# Questions for a Binder on the Ribonuclease P Protein

## The target and its site

What are we trying to hold on to? The target is the protein component of ribonuclease P from *Geothermobacter hydrogeniphilus*, possibly one domain of it. In bacteria this small basic protein works with an RNA partner to mature transfer RNA.

Target sequence: MTESLVGRRGQTFPAAHRLKNRQDFLQCKKMGRKVHTSHFLIFIEQHQRPGPSRLGLTVSRKVGNAVVRNRVKRLVREFFRTRYHQLAANCSYSVIAKRNAGEIEFEDLCCQLQVILKQ

The binder is a minibinder of 63 residues, and we begin from this design.

Starting binder sequence: QPRSPFEFSDEEADLILEYSDLKHAGKLTPELHSYYKSELYKVFARDPEVAARRIPIIEMVLQ

Backbone model:
């Protein structure tokens, strides 16, 4: 019952993303953001409570077969993993790959996604 | 296990992307807007465990 969804995935730093300082960002919770790139649509939503930023990733069957889809997922996850410290804290990122994303190269992916990094 | 509110099914993602394409192409009529709004809420409601947390995302899509 008390199984943590982030359990042993403390790779994004210990996953005790418990609500502790809800008030610290309540006024920002209405500031969702939608970002369009050539190959991705990205929704960014500020958490109501402090915690590590999270990634939700969607690559539909229209992008390609399982090998292609897994490659795209791997590349997006690599971008997030290596740039975690440049992302805004307490955010959830929902990344949807567009149908043309199946042939994307990592360098181009990084150029497209860098817009979500902090200034 | 409940699905993450930050991941979408293929059907959800397809609706989101179709709407986005129409909007950016300037082809979004009031009828199409109403259709996609209705379909988005209907499809998102199929997973009630995450439906309420998805409303802000639906609103962002429709903007």
């Amino acid at each position: 019952m008390t199984e943590s969804l982030v359990g042993r995935r403390g790779q994004t730093f210990p996953a005790a993303h418990r609500l502790k300082n809800r008030q610290d960002f309540l006024q920002c919770k209405k500031m969702g953001r939608k970002v369009h790139t050539s190959h991705f649509l990205i929704f960014i939503e500020q958490h109501q409570r402090p915690g590590p930023s999270r990634l939700g990733l969607t690559v539909s069957r229209k992008v390609g077969n399982a090998v292609v889809r897994n490659r795209v997922k791997r590349l997006v996850r690599e971008f997030f993993r290596t740039r975690y410290h440049q992302l805004a804290a307490n955010c959830s990122y929902s990344v949807i790959a567009k149908r043309n994303a199946g042939e994307i190269e990592f360098e181009d992916l990084c150029c497209q996604l860098q817009v979500i990094l902090k200034q | 296990q409940p699905r993450s509110p930050f991941e979408f099914s293929d059907e959800e993602a397809d609706l989101i992307l179709e709407y986005s394409d129409l909007k950016h192409a300037g082809k979004l009529t009031p009828e199409l807007h109403s259709y996609y709004k209705s379909e988005l809420y209907k499809v998102f409601a199929r997973d009630p465990e995450v439906a309420a947390r998805r409303i802000p995302i639906i609103e962002m899509v429709l903007q």

Every structure and every binding effect described here is computed, not measured in a laboratory.

What does the site offer? Strands of the target supply a nonpolar patch, L41, F43 and I96. Around it lie positive charges: R33 and K34 on a strand, R54 on another, R61 and K62 on a helix, and K98 in a loop. The binder meets this surface with an N-terminal loop, its helix 1 and its helix 3. In the loop, F6 lies against target R54 and S92, and F8 against T58, S94 and I96. From helix 1, I16 and L17 cover the nonpolar patch, while D10 in the loop and D14 on the helix pair with R61 and K62. From helix 3, M60 and V61 reach F43 and the strand around K34.

## 1. Four changes from the loop to helix 3

What happens if the parent, here the starting design, takes S9->A/D14->I/S20->L/I57->V? Predicted affinity falls sharply, and the parent stays. Binder D14 had a salt bridge with target K62; I14 only lies against R61 and K62. L20 does gain contact with target L41, and V57 with F43. But the pose shifts, D10 loses its hydrogen bond to the backbone of R61, and I16 loses I96. Losing an acid beside two basic residues may contribute, though four mutations together cannot say which one matters.

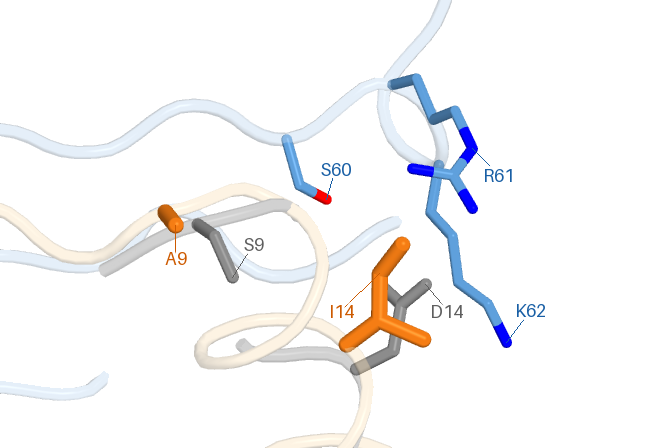
Close-up of S9->A and D14->I, with old side chains in gray, new ones in orange and target residues S60, R61 and K62 in blue. These views use one predicted model apiece and draw its polar contacts as dashes; the discussion ignores those that don't recur across predictions.

## 2. The loop at position 7

Does E7->I, a nonpolar side chain in place of an acid, help in the binder's loop? It makes almost no difference in silico, so the parent is kept. E7 rests on target G56 and has no charged partner there. I7 keeps G56 and adds M1 and T2. The contact grows while the prediction stands still, and the contacts alone do not explain why.

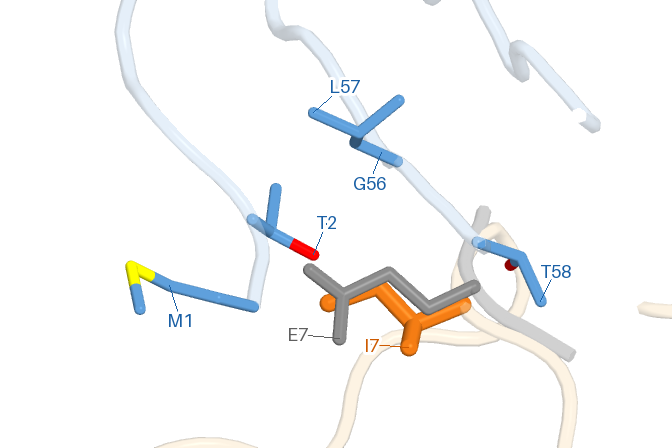
Close-up of E7->I with target residues M1, T2, G56, L57 and T58.

## 3. Four changes across the nonpolar contacts

Can the binder absorb F8->L/L17->E/I57->L/M60->Y? This variant is predicted to destabilize the complex severely, and the parent stands. In the parent, F8 and L17 both touch target I96, L17 also covers L41 and K98, and M60 sits against G32, R33 and F43. The variant yields no placement reliable enough to read, so its new contacts are unknown. L17->E puts a charge against nonpolar L41 and I96, a plausible part of the trouble, but the set does not isolate it.

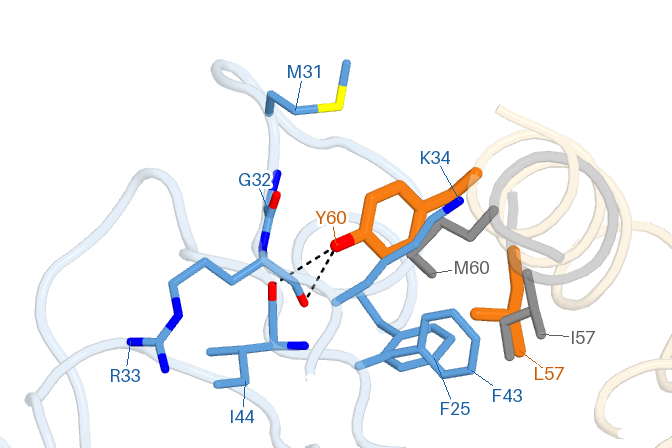
Close-up of M60->Y and I57->L with target residues F25, M31, G32, R33, K34, F43 and I44.

## 4. Position 57 by itself

And if I57->V, seen earlier in company, is made alone? Predicted affinity hardly moves, and the parent is unchanged. On helix 3, I57 has only slight contact with target F43, E45 and S94, and V57 has no steady contact at all. The pose shifts a little: F6 gains E45 while F8 loses S94. A side chain that contributes little can probably shrink at little cost.

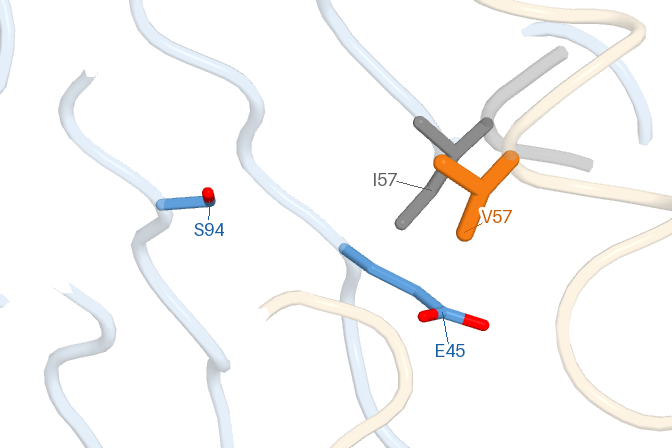
Close-up of I57->V with target residues E45 and S94.

## 5. A ring on helix 1

I16 lies against target F43 and I96, so would the larger, aromatic I16->F cover them better? The variant underperforms the parent in silico by a wide margin, and I16 remains. No dependable pose emerges, so we cannot see where the ring goes. Because this mutation is alone, the loss belongs to it. The likeliest reading is size: phenylalanine may be too bulky for the space isoleucine fills.

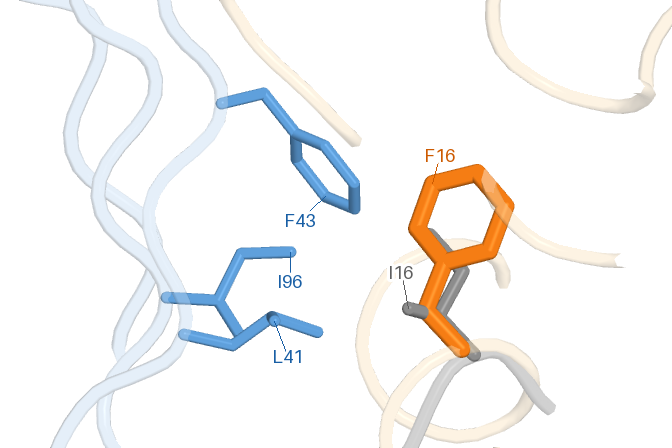
Close-up of I16->F with target residues L41, F43 and I96.

## 6. The loop beside R54

What if the loop's aromatic F6 becomes an acid, F6->E? Predicted affinity rises, and this variant becomes the new parent, carrying F6->E forward. F6 lay against target R54 and S92, with its backbone hydrogen-bonded to S94. E6 keeps all of that, adds a salt bridge with R54 and a hydrogen bond to S92, and touches T2. Elsewhere, D14 gains a hydrogen bond to S60. The gain plausibly comes from opposite charges meeting, since F6 had nothing to offer the charge on R54.

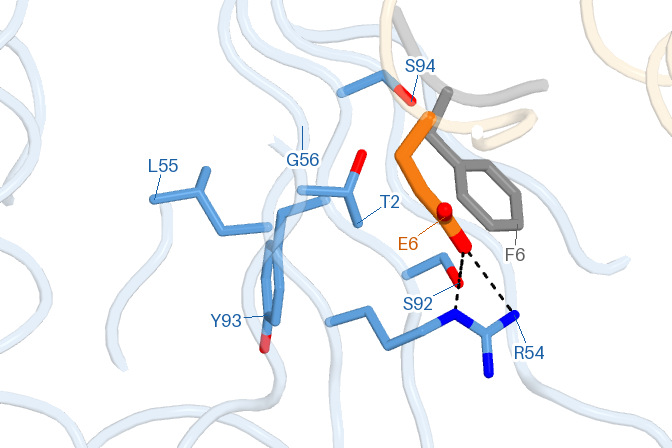
Close-up of F6->E with target residues T2, R54, L55, G56, S92, Y93 and S94.

## 7. A change of shape at position 17

Leucine and isoleucine have the same atoms in a different arrangement, so does L17->I matter on helix 1? Yes: predicted affinity falls, and the parent keeps L17. L17 touches target L41, I96 and K98; I17 holds the first two but lets go of K98. Greasiness is nearly constant here, so the differing shape, and with it the lost contact, is the probable cause.

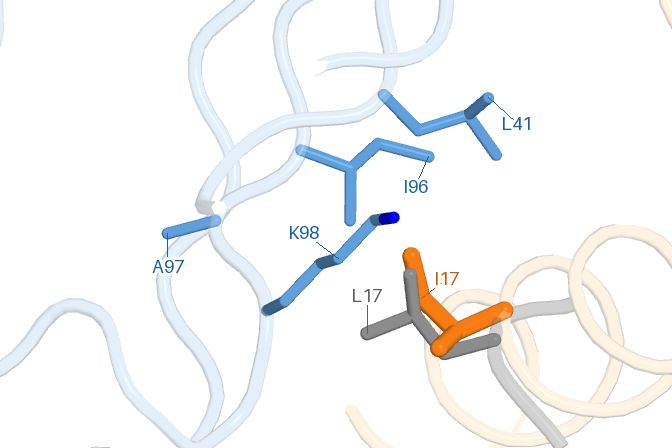
Close-up of L17->I with target residues L41, I96, A97 and K98.

## 8. Four conservative-looking changes

Are small changes safe when made together, as in E7->D/A13->L/D14->E/I16->L? Not here: the variant is predicted to destabilize the complex strongly, and nothing is carried forward. In the parent, D14 bonds to target S60 and pairs with K62, I16 covers F43 and I96, and E7 and A13 have only slight contacts. The variant's pose is too uncertain to show what replaces them. Both acids keep their charge, so charge loss is not the explanation; altered side-chain size may be, but no single mutation can be blamed.

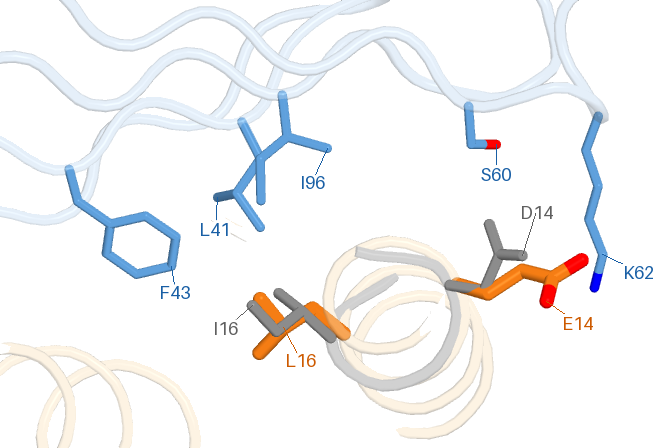
Close-up of D14->E and I16->L, the variant laid onto the earlier design's pose, with target residues L41, F43, S60, K62 and I96.

## 9. A polar side chain at position 17

L17->I keeps position 17 nonpolar; what does L17->Q do? Predicted affinity drops steeply, much further than with isoleucine, and L17 stays in the parent. The leucine sits against target L41, I96 and K98. With glutamine, the model gives no trustworthy arrangement to compare. Since this is the only mutation, the inference is fairly direct: a polar amide is a poor match for nonpolar L41 and I96.

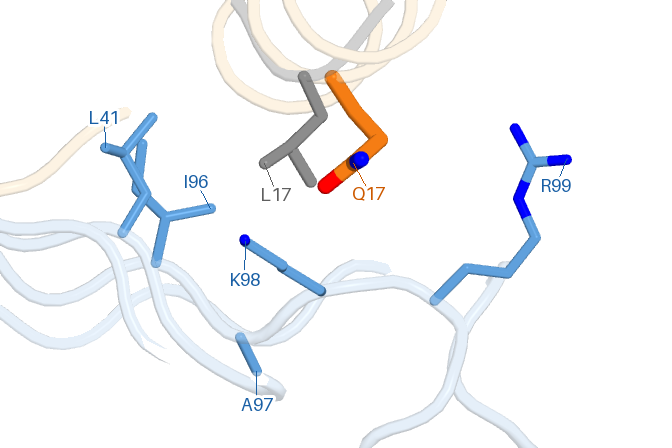
Close-up of L17->Q, the variant laid onto the earlier design's pose, with target residues L41, I96, A97, K98 and R99.

## 10. Position 7 again

Isoleucine at position 7 left the original parent's prediction level; does E7->M do the same in the current one? No, it underperforms in silico, and E7 is retained. E7 has light contact with target M1, T2, G56, L57 and T58. M7 keeps only the last three, just as lightly, while binder A13 gains contact with T58. These differences are small, and they do not clearly account for the fall.

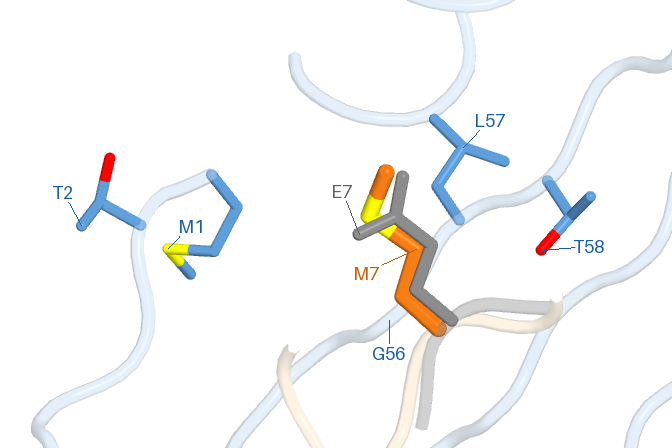
Close-up of E7->M with target residues M1, T2, G56, L57 and T58.

## 11. The edge of helix 3

What does I55->Q, nonpolar to polar, do on helix 3? Next to nothing: predicted affinity stays level, and the parent is not replaced. I55 only grazes target K29, and Q55 only grazes F25. With so little contact on either side of the change, polarity at this position seems to matter little to the interface.

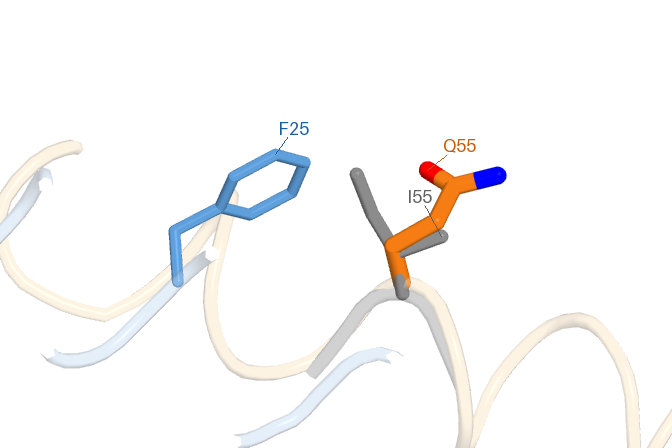
Close-up of I55->Q, the old binder laid onto the new pose, with target residue F25.

## 12. Four changes at both ends

How does the parent take E7->D/F8->L/I55->G/M60->F? Badly: predicted affinity falls a long way, and the parent holds. There are gains. D7 hydrogen-bonds to the backbone of target L57, and F60 adds contact with K34 while keeping G32, R33 and F43. Yet F60 loses E45 and its backbone hydrogen bond to K34, though Q63 picks up one of its own. L8 loses S94. As the pose shifts, E6 gives up S92 altogether, along with its backbone bond to S94. Those lost polar contacts may explain much of the drop, but which mutation causes the shift is unresolved.

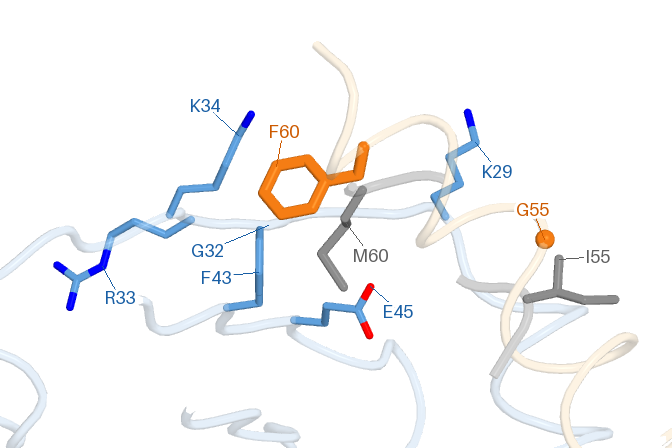
Close-up of M60->F and I55->G with target residues K29, G32, R33, K34, F43 and E45.

## 13. Four changes among the polar residues

E6 now pairs with target R54; can it be shortened in S4->T/E6->D/S9->E/D14->G? The variant is predicted to destabilize the complex severely, so all four parent residues remain. E6 also bonds to S92, D14 to S60 and K62, and S4 touches T2. None of these can be followed into the variant, whose pose is not reliable. Aspartate keeps the charge of E6 on a shorter side chain, which may reach R54 less well, but three other changes came with it.

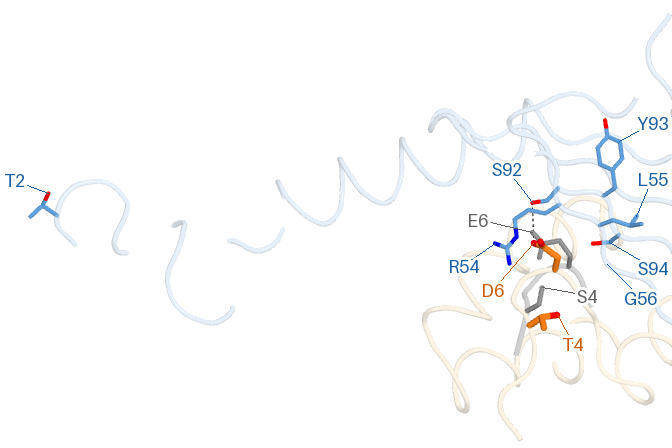
Close-up of E6->D and S4->T with target residues T2, R54, L55, G56, S92, Y93 and S94.

## 14. An aromatic at position 14

Is the charge of D14 indispensable, or will D14->Y serve? Predicted affinity is practically unchanged, and the parent stays as it is. The mutation gives up the salt bridge with target K62 and the hydrogen bond to S60, and D10 loses its bond to the backbone of R61. In return, Y14 lies against S60 and K62, and binder P56 reaches E45. The tyrosine's broader contact probably offsets the lost charge.

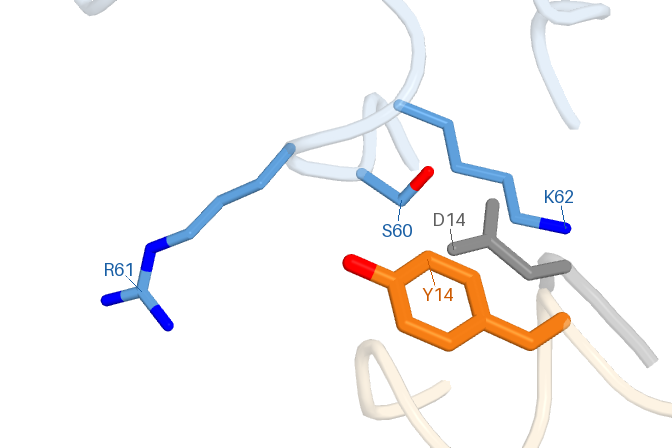
Close-up of D14->Y with target residues S60, R61 and K62.

## 15. A charge at position 61

What does V61->K do on helix 3, where valine lies against target F43? It lowers predicted affinity drastically, and V61 is kept. No new contacts can be read, because the variant lacks a convincing pose. As the only mutation, it carries the blame by itself. Lysine replaces a nonpolar partner of F43 with a positive charge, in a neighborhood that already holds R33 and K34, so both polarity and repulsion are plausible reasons.

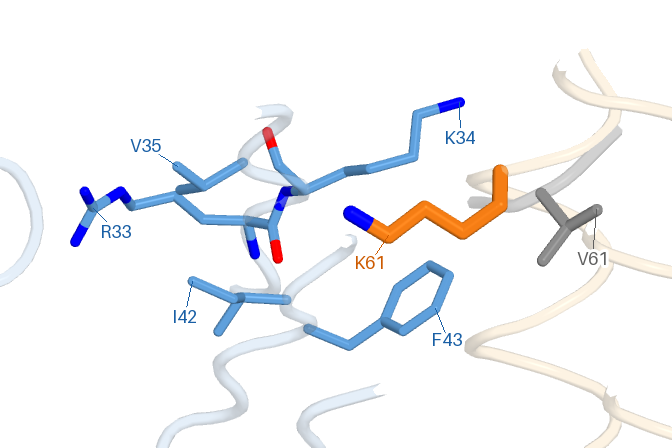
Close-up of V61->K, the variant laid onto the earlier design's pose, with target residues R33, K34, V35, I42 and F43.

## 16. Acids and branched side chains together

If positive charge is abundant on the target, do F8->E/S20->E/M60->I/V61->I exploit it? Partly, yet the variant falls far behind the parent in silico and is set aside. E20 forms a salt bridge with target K34, and I61 keeps F43. Against that, E8 has only slight contact with G56, L57 and T58, losing S94, I96 and its backbone hydrogen bond. I60 loses F43, E45 and its own backbone bond to K34, and E6 loses R54 and S92 contacts as the pose shifts. A charge replacing F8 near nonpolar I96 is a likely contributor, not a proven one.

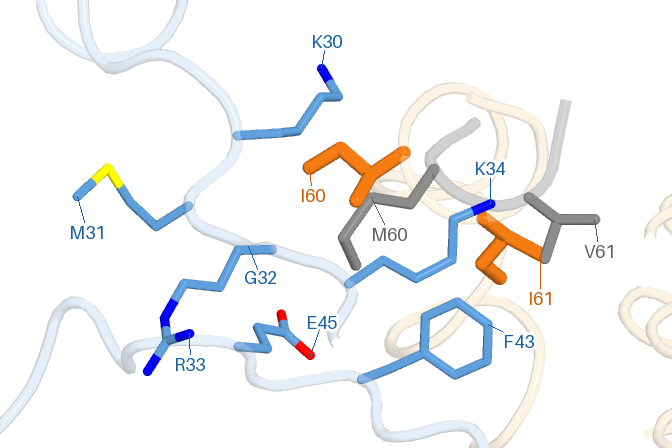
Close-up of M60->I and V61->I with target residues K30, M31, G32, R33, K34, F43 and E45.

## 17. Four nonpolar replacements

L17->I cost affinity alone; what happens within A13->V/L17->I/S20->M/M60->F? Predicted affinity rises, and all four mutations join F6->E in the new parent. V13 settles against target T58 and I96, where alanine had slight contact. I17 now keeps K98 as well as L41 and I96. M20 covers L41 and F43, and F60 adds K34 while holding its earlier contacts and backbone bond. Binder D21 also gains H36 and K98, though D10 loses S60 and its bond to the backbone of R61. Broader nonpolar contact is the likely source of the gain, which belongs to the set rather than to any one member.

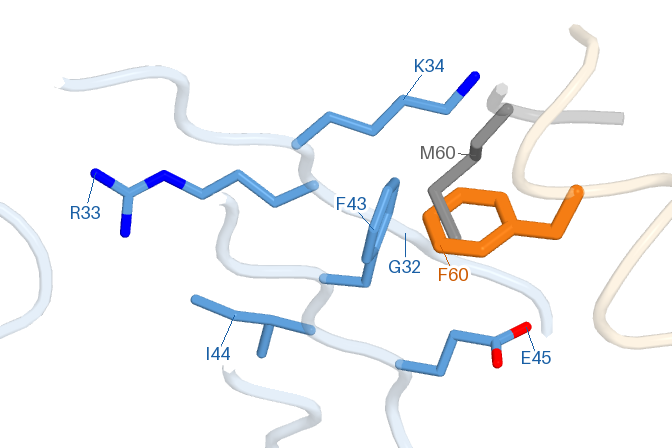
Close-up of M60->F with target residues G32, R33, K34, F43, I44 and E45.

## What this target wants from a binder

This last parent is the best design overall, and it is predicted to bind far better than the starting design. It carries F6->E/A13->V/L17->I/S20->M/M60->F.

Final binder sequence: QPRSPEEFSDEEVDLIIEYMDLKHAGKLTPELHSYYKSELYKVFARDPEVAARRIPIIEFVLQ

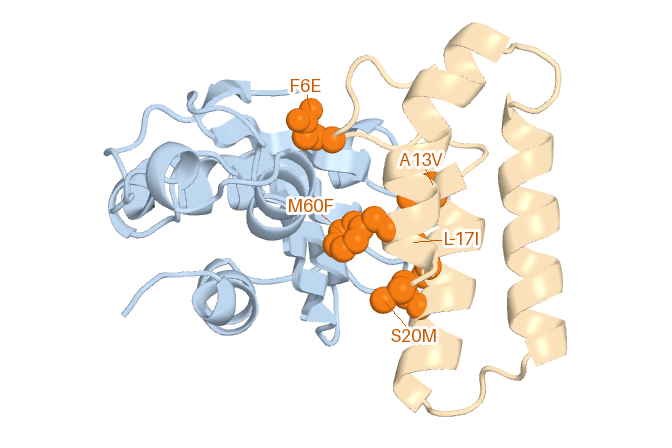
The whole final complex, with the target in pale blue, the binder in pale orange and the side chains that differ from the start as orange spheres.

So what do the predictions favor? First, a nonpolar core facing target L41, F43 and I96. Positions 16, 17 and 61 carry it: isoleucine suits 16, where phenylalanine fails alone; 17 wants an aliphatic side chain, with glutamine a clear loss; and 61 favors valine over lysine. Whether leucine or isoleucine is better at 17 depends on its surroundings. Position 8 keeps its phenylalanine, since leucine and glutamate appear only in losing sets, never alone.

Around that core, valine at 13, methionine at 20 and phenylalanine at 60 belong to the best design. Their separate worth is untested, and phenylalanine at 60 also appears in a losing set.

Second, the predictions favor acids where the target is basic. Glutamate at 6, facing R54 and S92, is the clearest case, improving the prediction by itself. D10 faces R61 and D21 faces K98, but neither was varied. Position 14 is more forgiving, accepting aspartate or tyrosine about equally.

Where is there freedom? Positions 55 and 57 each tolerate one mild change alone. Position 7 is less predictable: isoleucine is neutral in one parent, methionine harmful in another, so glutamate is the safer choice. What the predictions advise against is a polar or charged side chain placed on the nonpolar patch, extra bulk at 16, and the assumption that a new contact, or even a new salt bridge, makes up for a disturbed pose.